# Substitutions in a minibinder against a nuclear transport factor 2 family protein

The target was a nuclear transport factor 2 family protein from Methanobrevibacter.

Target sequence: MANLDKETEEKILEIVEKYQKENTKLLNYLITDDEITFFSPIANGSEITASDLQKVAEILDGSFEGMEIVNQEYRFKFKMGI

Starting binder sequence: PPPGERVLTHTIEAGGYRLNIVVIEDLETGEFRFRFEKIELEPVDLREINEAANRIISDVLAAWAAR

Every structure and effect described here came from computational prediction rather than measurement.

1. Asn54Ser, in the binder's helix, was predicted to bind better than the starting design and was carried forward. The start could not be placed reliably on the target, so there were no old contacts to compare. Ser54 sat against the target's Gly66 and hydrogen-bonded to the backbone of its Met67. Glycine leaves the main chain exposed, and a short polar side chain may have let the helix approach closely while still making a hydrogen bond.

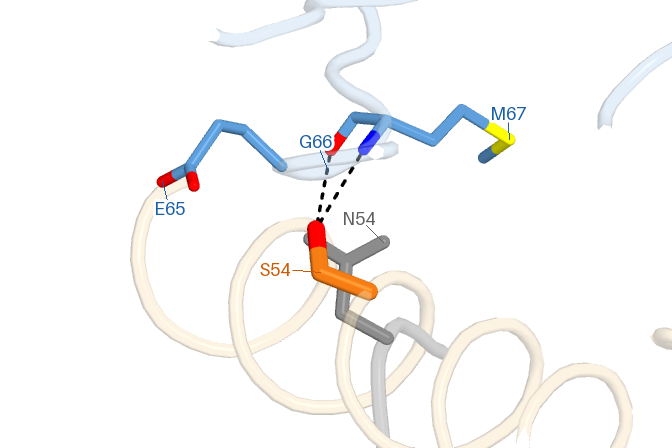
Asn54Ser near the target's Glu65, Gly66 and Met67, with the old side chain in gray, the new one in orange and target residues in blue. In every panel, a dashed line is a polar contact in that particular model; some don't hold up in repeat predictions, and the text doesn't count them.

2. Ile24Asn, in the binder's second strand, left predicted binding about the same and was not kept. Ile24 had only grazed the target's Glu47, and Asn24 made no consistent contact. A few contacts shifted along the binder's third strand, but position 24 itself seemed too peripheral for the change from hydrophobic to polar to matter.

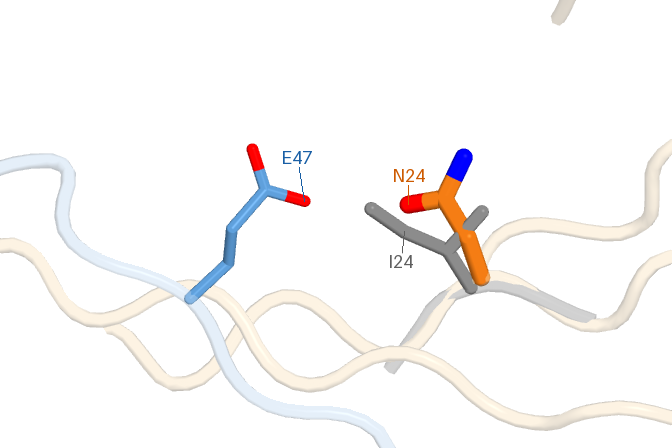
Ile24Asn, shown with the target's Glu47.

3. With Glu40His + Leu61Asp, the binder was predicted to bind worse than the best design so far, and the pair was dropped. In the third strand, His40 lost the hydrogen bond from Glu40 to the target's Gln72. In the helix, Leu61 had rested on the target's Ala50, Leu53 and Phe64, whereas Asp61 reached only Leu53. The binder's Trp64 also lost contact with the target's Gln54. Stripping water from a carboxylate to put it on a hydrophobic patch is costly, which made Asp61 a plausible cause, although this trial could not separate the two substitutions.

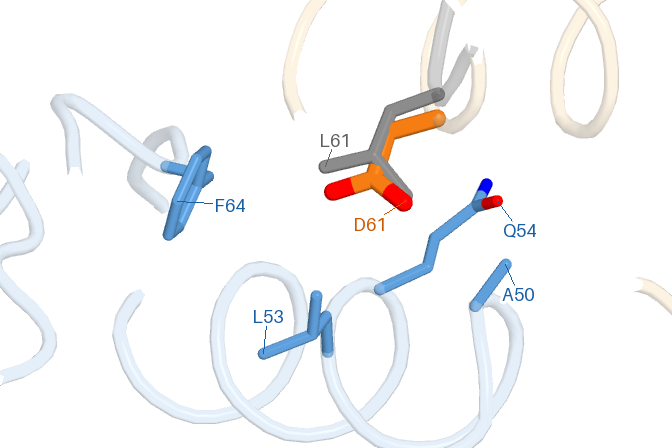
Leu61Asp with the target's Ala50, Leu53, Gln54 and Phe64.

4. Glu40Leu made no appreciable difference to predicted binding, so Glu40 stayed. Like histidine before it, leucine gave up the hydrogen bond to the target's Gln72 and found no lasting contact in its place. That bond therefore looked dispensable, which pointed further toward Asp61 as the problem in trial 3.

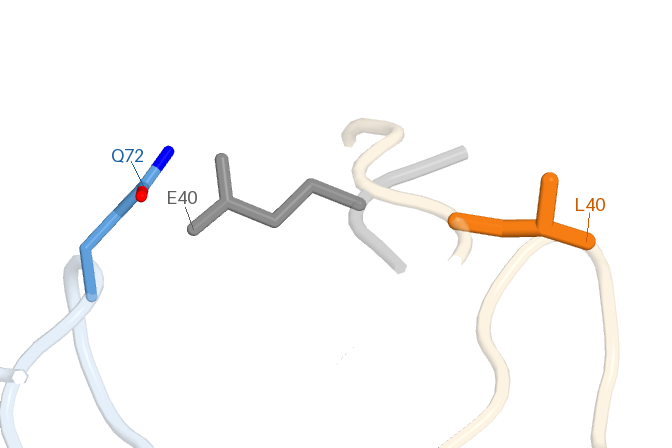
Glu40Leu, shown with the target's Gln72.

5. The Arg33Gln variant was predicted to bind about as well as the best design so far and was set aside. Arg33, in the third strand, had formed a salt bridge with the target's Glu47 and leaned on its Thr49. Gln33 instead lay against Glu47 and hydrogen-bonded to it, while the binder's Phe34 picked up Thr49. A neutral hydrogen-bond donor apparently could stand in for the positive charge here.

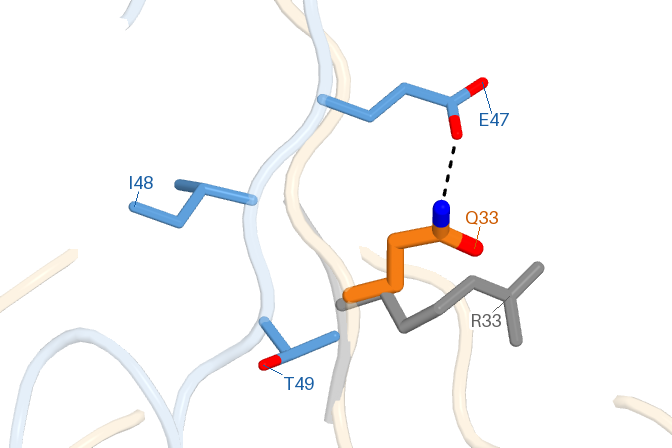
Arg33Gln beside the target's Glu47, Ile48 and Thr49.

6. Leu19Phe + Ala53Met had little effect on predicted binding, and neither was retained. In the second strand, Phe19 kept leucine's contact with the target's Ile69 and extended to its Tyr74. In the helix, Ala53 had just brushed the target's Met67, while Met53 lay against both Met67 and Ile69. The larger side chains touched more of the hydrophobic surface, and the contacts did not explain why this brought no benefit.

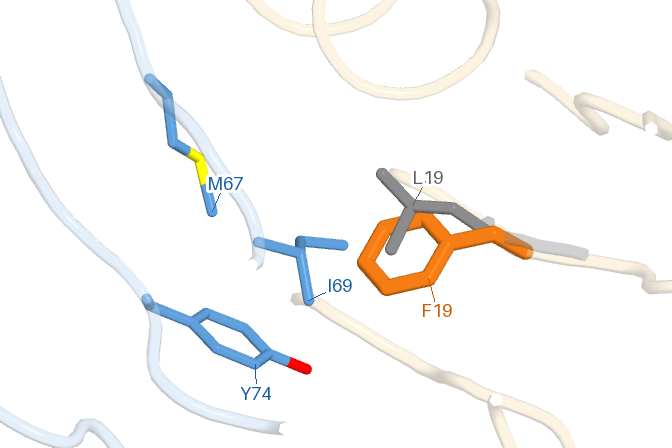
Leu19Phe with the target's Met67, Ile69 and Tyr74.

7. Predicted binding held roughly steady with Phe34Leu, which was not adopted. Phe34, in the third strand, had shared a main-chain hydrogen bond with the target's Ile48 and nestled against its Ile48, Ala50 and Leu53. Leu34 preserved the hydrogen bond and the packing against Ile48 but fell short of the other two. A smaller hydrophobic side chain seemed adequate at this position.

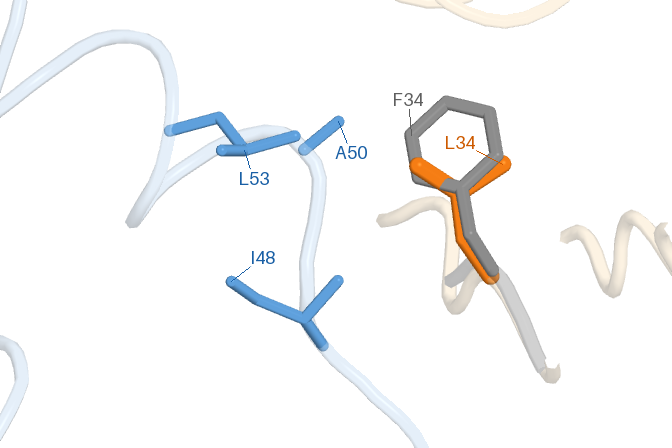
Phe34Leu with the target's Ile48, Ala50 and Leu53.

8. Leu61Thr was predicted to bind worse and was discarded. Leu61 had covered the patch formed by the target's Ala50, Leu53 and Phe64, and with threonine the complex no longer had a dependable modelled arrangement. Threonine is shorter, more polar and less favorable in a helix, and any of these could have contributed. Together with trial 3, the result suggested that this patch favors a substantial hydrophobic side chain.

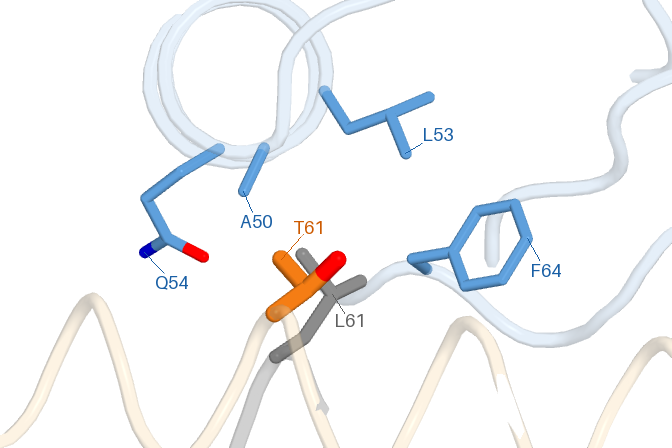
Leu61Thr, shown with the target's Ala50, Leu53, Gln54 and Phe64.

9. Asn50Phe, in the helix, gave a binder that was predicted to bind worse, so Asn50 remained. The asparagine had touched the target's Glu68 and hydrogen-bonded to the backbone of its Ile69. Phe50 touched both residues but could not make that bond, and the binder's Leu19 and Leu46 lost their own contacts with Ile69. The ring may have both removed a useful polar interaction and crowded out its neighbors.

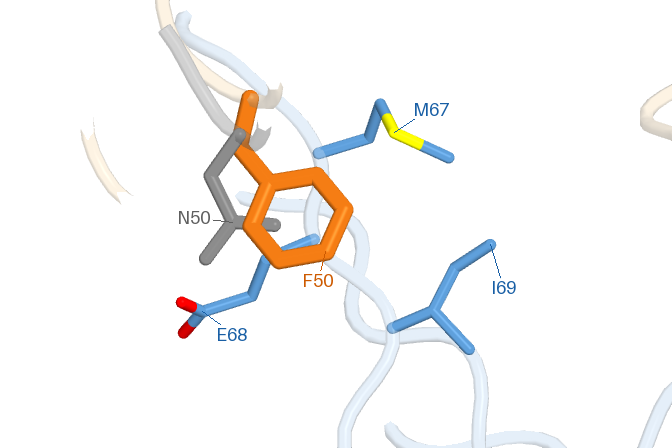
Asn50Phe beside the target's Met67, Glu68 and Ile69.

10. Asn50Asp came out about level in predicted binding and was not carried forward. Asp50 retained the contact with the target's Glu68 and the hydrogen bond to its Ile69 backbone, despite bringing a negative charge close to Glu68. Aspartate has nearly the shape of asparagine, so the comparison with phenylalanine suggested that size and hydrogen bonding mattered more here than charge.

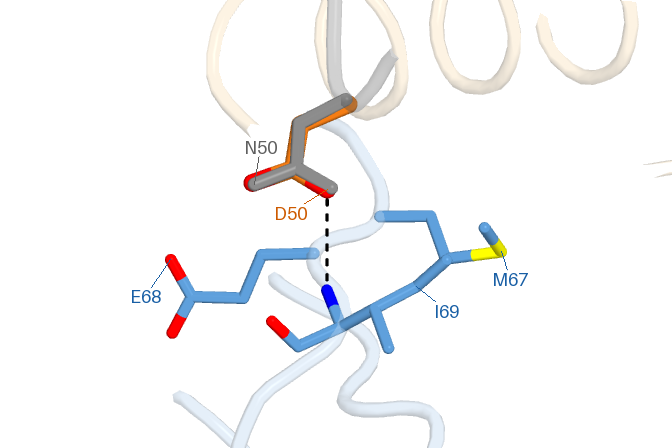
Asn50Asp with the target's Met67, Glu68 and Ile69.

11. With Arg35Tyr, in the third strand, the design was predicted to bind worse, and the arginine stayed. Arg35 had lain across the target's Gly45 and Glu47, forming a salt bridge with the latter. Tyr35 touched both and added the target's Ser46, but had no charge to pair with Glu47. The extra packing probably did not repay the lost salt bridge, which seemed more valuable than the one from Arg33.

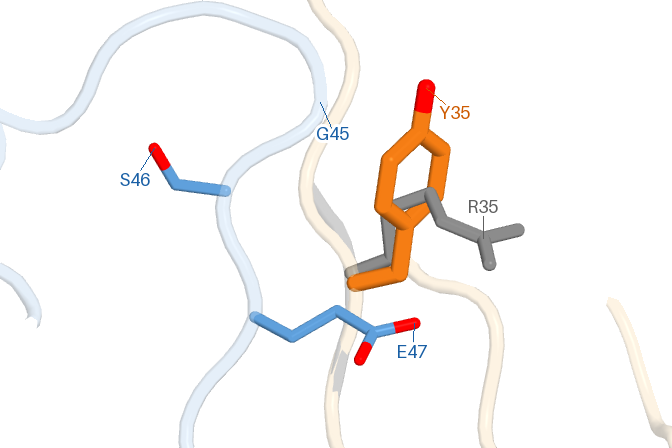
Arg35Tyr alongside the target's Gly45, Ser46 and Glu47.

12. Glu31Asn was essentially neutral for predicted binding and was left out. Glu31, in the third strand, had rested against the target's Ser51 and hydrogen-bonded to its side chain, as well as to the target's backbone at Ala50 and Ser51. Asn31 kept only the hydrogen bonds to Ser51. Neither the charge nor the full reach of glutamate appeared necessary.

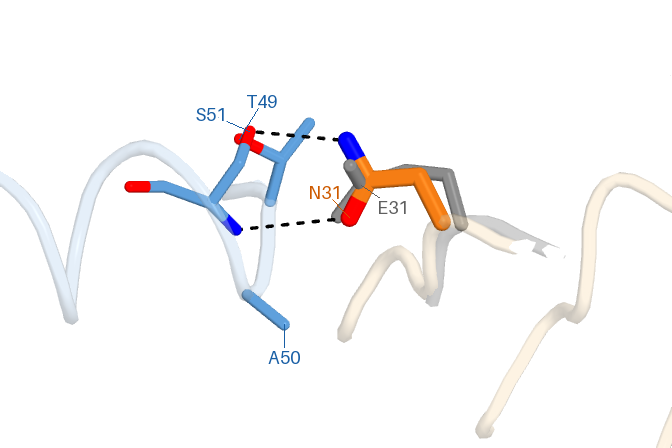
Glu31Asn near the target's Thr49, Ala50 and Ser51.

13. Phe34Asn was predicted to bind far worse and was rejected. Where Phe34 had fitted against the target's Ile48, Ala50 and Leu53, the variant yielded no trustworthy placement from which to read contacts. Asparagine is not much smaller than the leucine tolerated in trial 7, so polarity was the likelier problem. An amide would find few hydrogen-bond partners among those hydrophobic side chains.

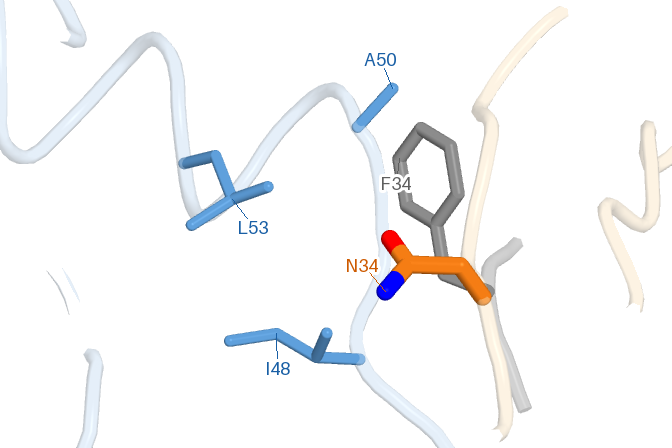
Phe34Asn, with the variant superimposed on the earlier design's pose, beside the target's Ile48, Ala50 and Leu53.

14. Phe32Val + Trp64Tyr was predicted to bind better and became the best design so far. In the third strand, Val32 kept the main-chain hydrogen bond with the target's Ala50 and added packing against that residue. In the helix, Tyr64 touched the target's Ala50, Ser51 and Gln54, just as tryptophan had. The gain came even though the binder's Glu31 lost its hydrogen bonds to Ala50 and Ser51. Valine suits a strand, and the two smaller side chains may have fitted more easily around Ala50, but neither was tested alone.

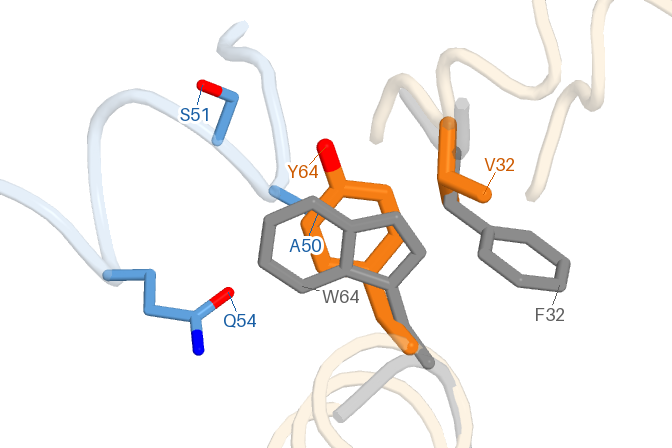
Phe32Val + Trp64Tyr with the target's Ala50, Ser51 and Gln54.

15. Adding Glu31Pro + Phe34Tyr produced a design predicted to bind far worse, and both were dropped. Pro31 settled against the target's Thr49, which Glu31 had only skimmed. Tyr34 reproduced phenylalanine's main-chain hydrogen bond and its packing against the target's Ile48, Ala50 and Leu53, so the contacts did not account for the loss. Proline might have distorted the strand, or the tyrosine hydroxyl might have been unwelcome on the hydrophobic patch, and the trial could not tell these apart.

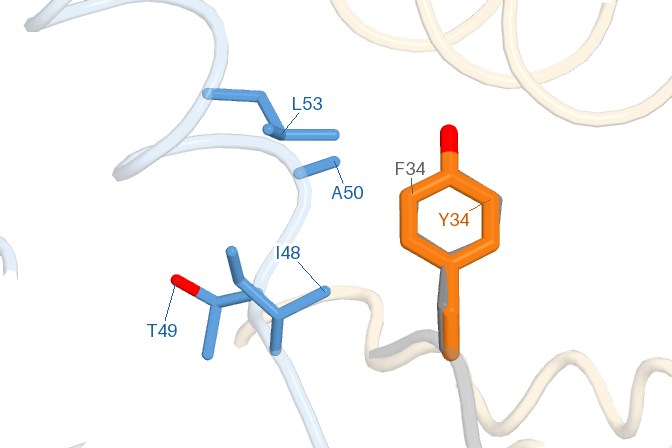
Phe34Tyr with the target's Ile48, Thr49, Ala50 and Leu53.

16. The Phe36Leu variant was predicted to bind worse, leaving Phe36 in place. From the third strand, the ring had reached the target's Ile48, Met67, Tyr74 and Phe76. Leu36 maintained the main-chain hydrogen bonds with the target's Gly45 and Ser46 and still met Met67 and Tyr74, but lost Ile48 and Phe76. Leucine had sufficed at binder position 34, whereas here it probably left a broader hydrophobic site underfilled.

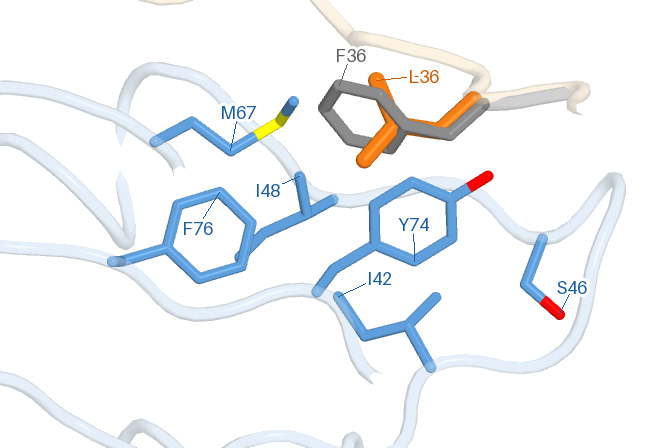
Phe36Leu among the target's Ile42, Ser46, Ile48, Met67, Tyr74 and Phe76.

17. With Glu37Phe, also in the third strand, the binder was predicted to bind better, and the substitution was kept. Glu37 had made only glancing contact with the target's Asn44, Gly45 and Tyr74, while Phe37 rested against Asn44. The binder's neighboring Lys38 gained a hydrogen bond to the target's Gln72, although Phe36 and Tyr64 lost touch with the target's Phe76 and Gln54, respectively. The ring may have helped seat this part of the strand against the target's loop.

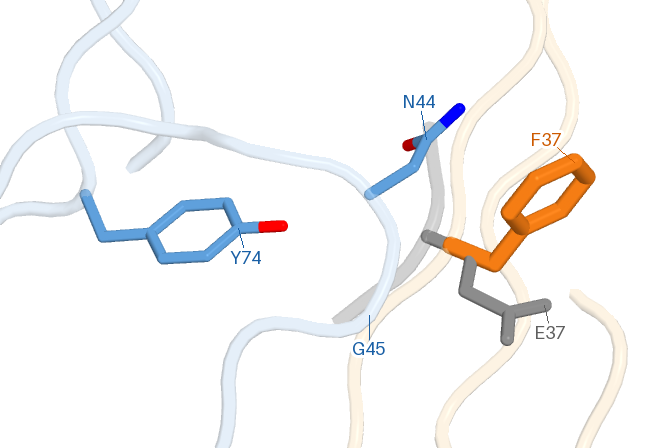
Glu37Phe near the target's Asn44, Gly45 and Tyr74.

18. Phe37Glu + Asn50Ser was predicted to bind far worse than the best design so far and was not kept. The restored Glu37 scarcely reached the target's Asn44 and Gly45, and the binder's Lys38 came away from the target's Ile42. Like asparagine, Ser50 touched the target's Glu68 and hydrogen-bonded to its Ile69 backbone. Undoing trial 17 presumably explained part of the loss. The size of the drop hinted that serine also carried a cost, though its contacts did not show why.

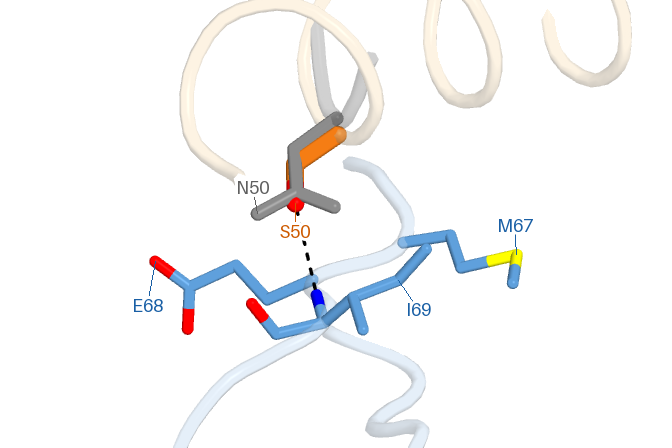
Asn50Ser beside the target's Met67, Glu68 and Ile69.

The best design overall was the one from trial 17, which carried Phe32Val + Glu37Phe + Asn54Ser + Trp64Tyr. It was predicted to bind far better than the start, and its interface was modelled with confidence.

Final binder sequence: PPPGERVLTHTIEAGGYRLNIVVIEDLETGEVRFRFFKIELEPVDLREINEAASRIISDVLAAYAAR

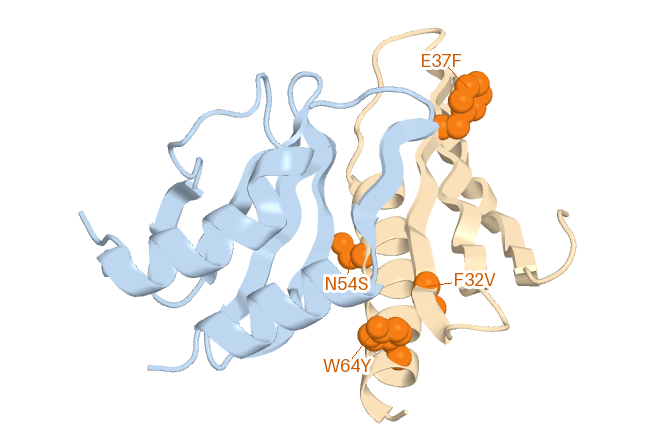
The whole final complex, with the target in pale blue, the binder in pale orange and the side chains that differ from the start as orange spheres.

The predictions favored a binder whose third strand paired with the target's backbone, through binder positions 32, 34 and 36, along the target's stretch from Gly45 to Ala50. On that strand they favored phenylalanine or leucine at 34, phenylalanine over leucine at 36, arginine at 35 facing the target's Glu47, and phenylalanine at 37 against its Asn44. Valine at 32 was favored jointly with tyrosine at 64.

In the binder's helix, the predictions favored compact polar side chains that reached the target's backbone: asparagine or aspartate at 50, and serine at 54. They also favored leucine at 61, on the target's Ala50, Leu53 and Phe64. The binder's Tyr17, Lys38, Leu46, Ile57 and Ser58 touched the target too but were never varied, while its positions 24, 31, 33 and 40 each tolerated a substitution.

The choices to avoid, by these predictions, were polar side chains at binder positions 34 and 61, a bulky ring at 50, tyrosine in place of the arginine at 35, and glutamate at 37. Proline at 31 with tyrosine at 34 was also strongly disfavored as a pair.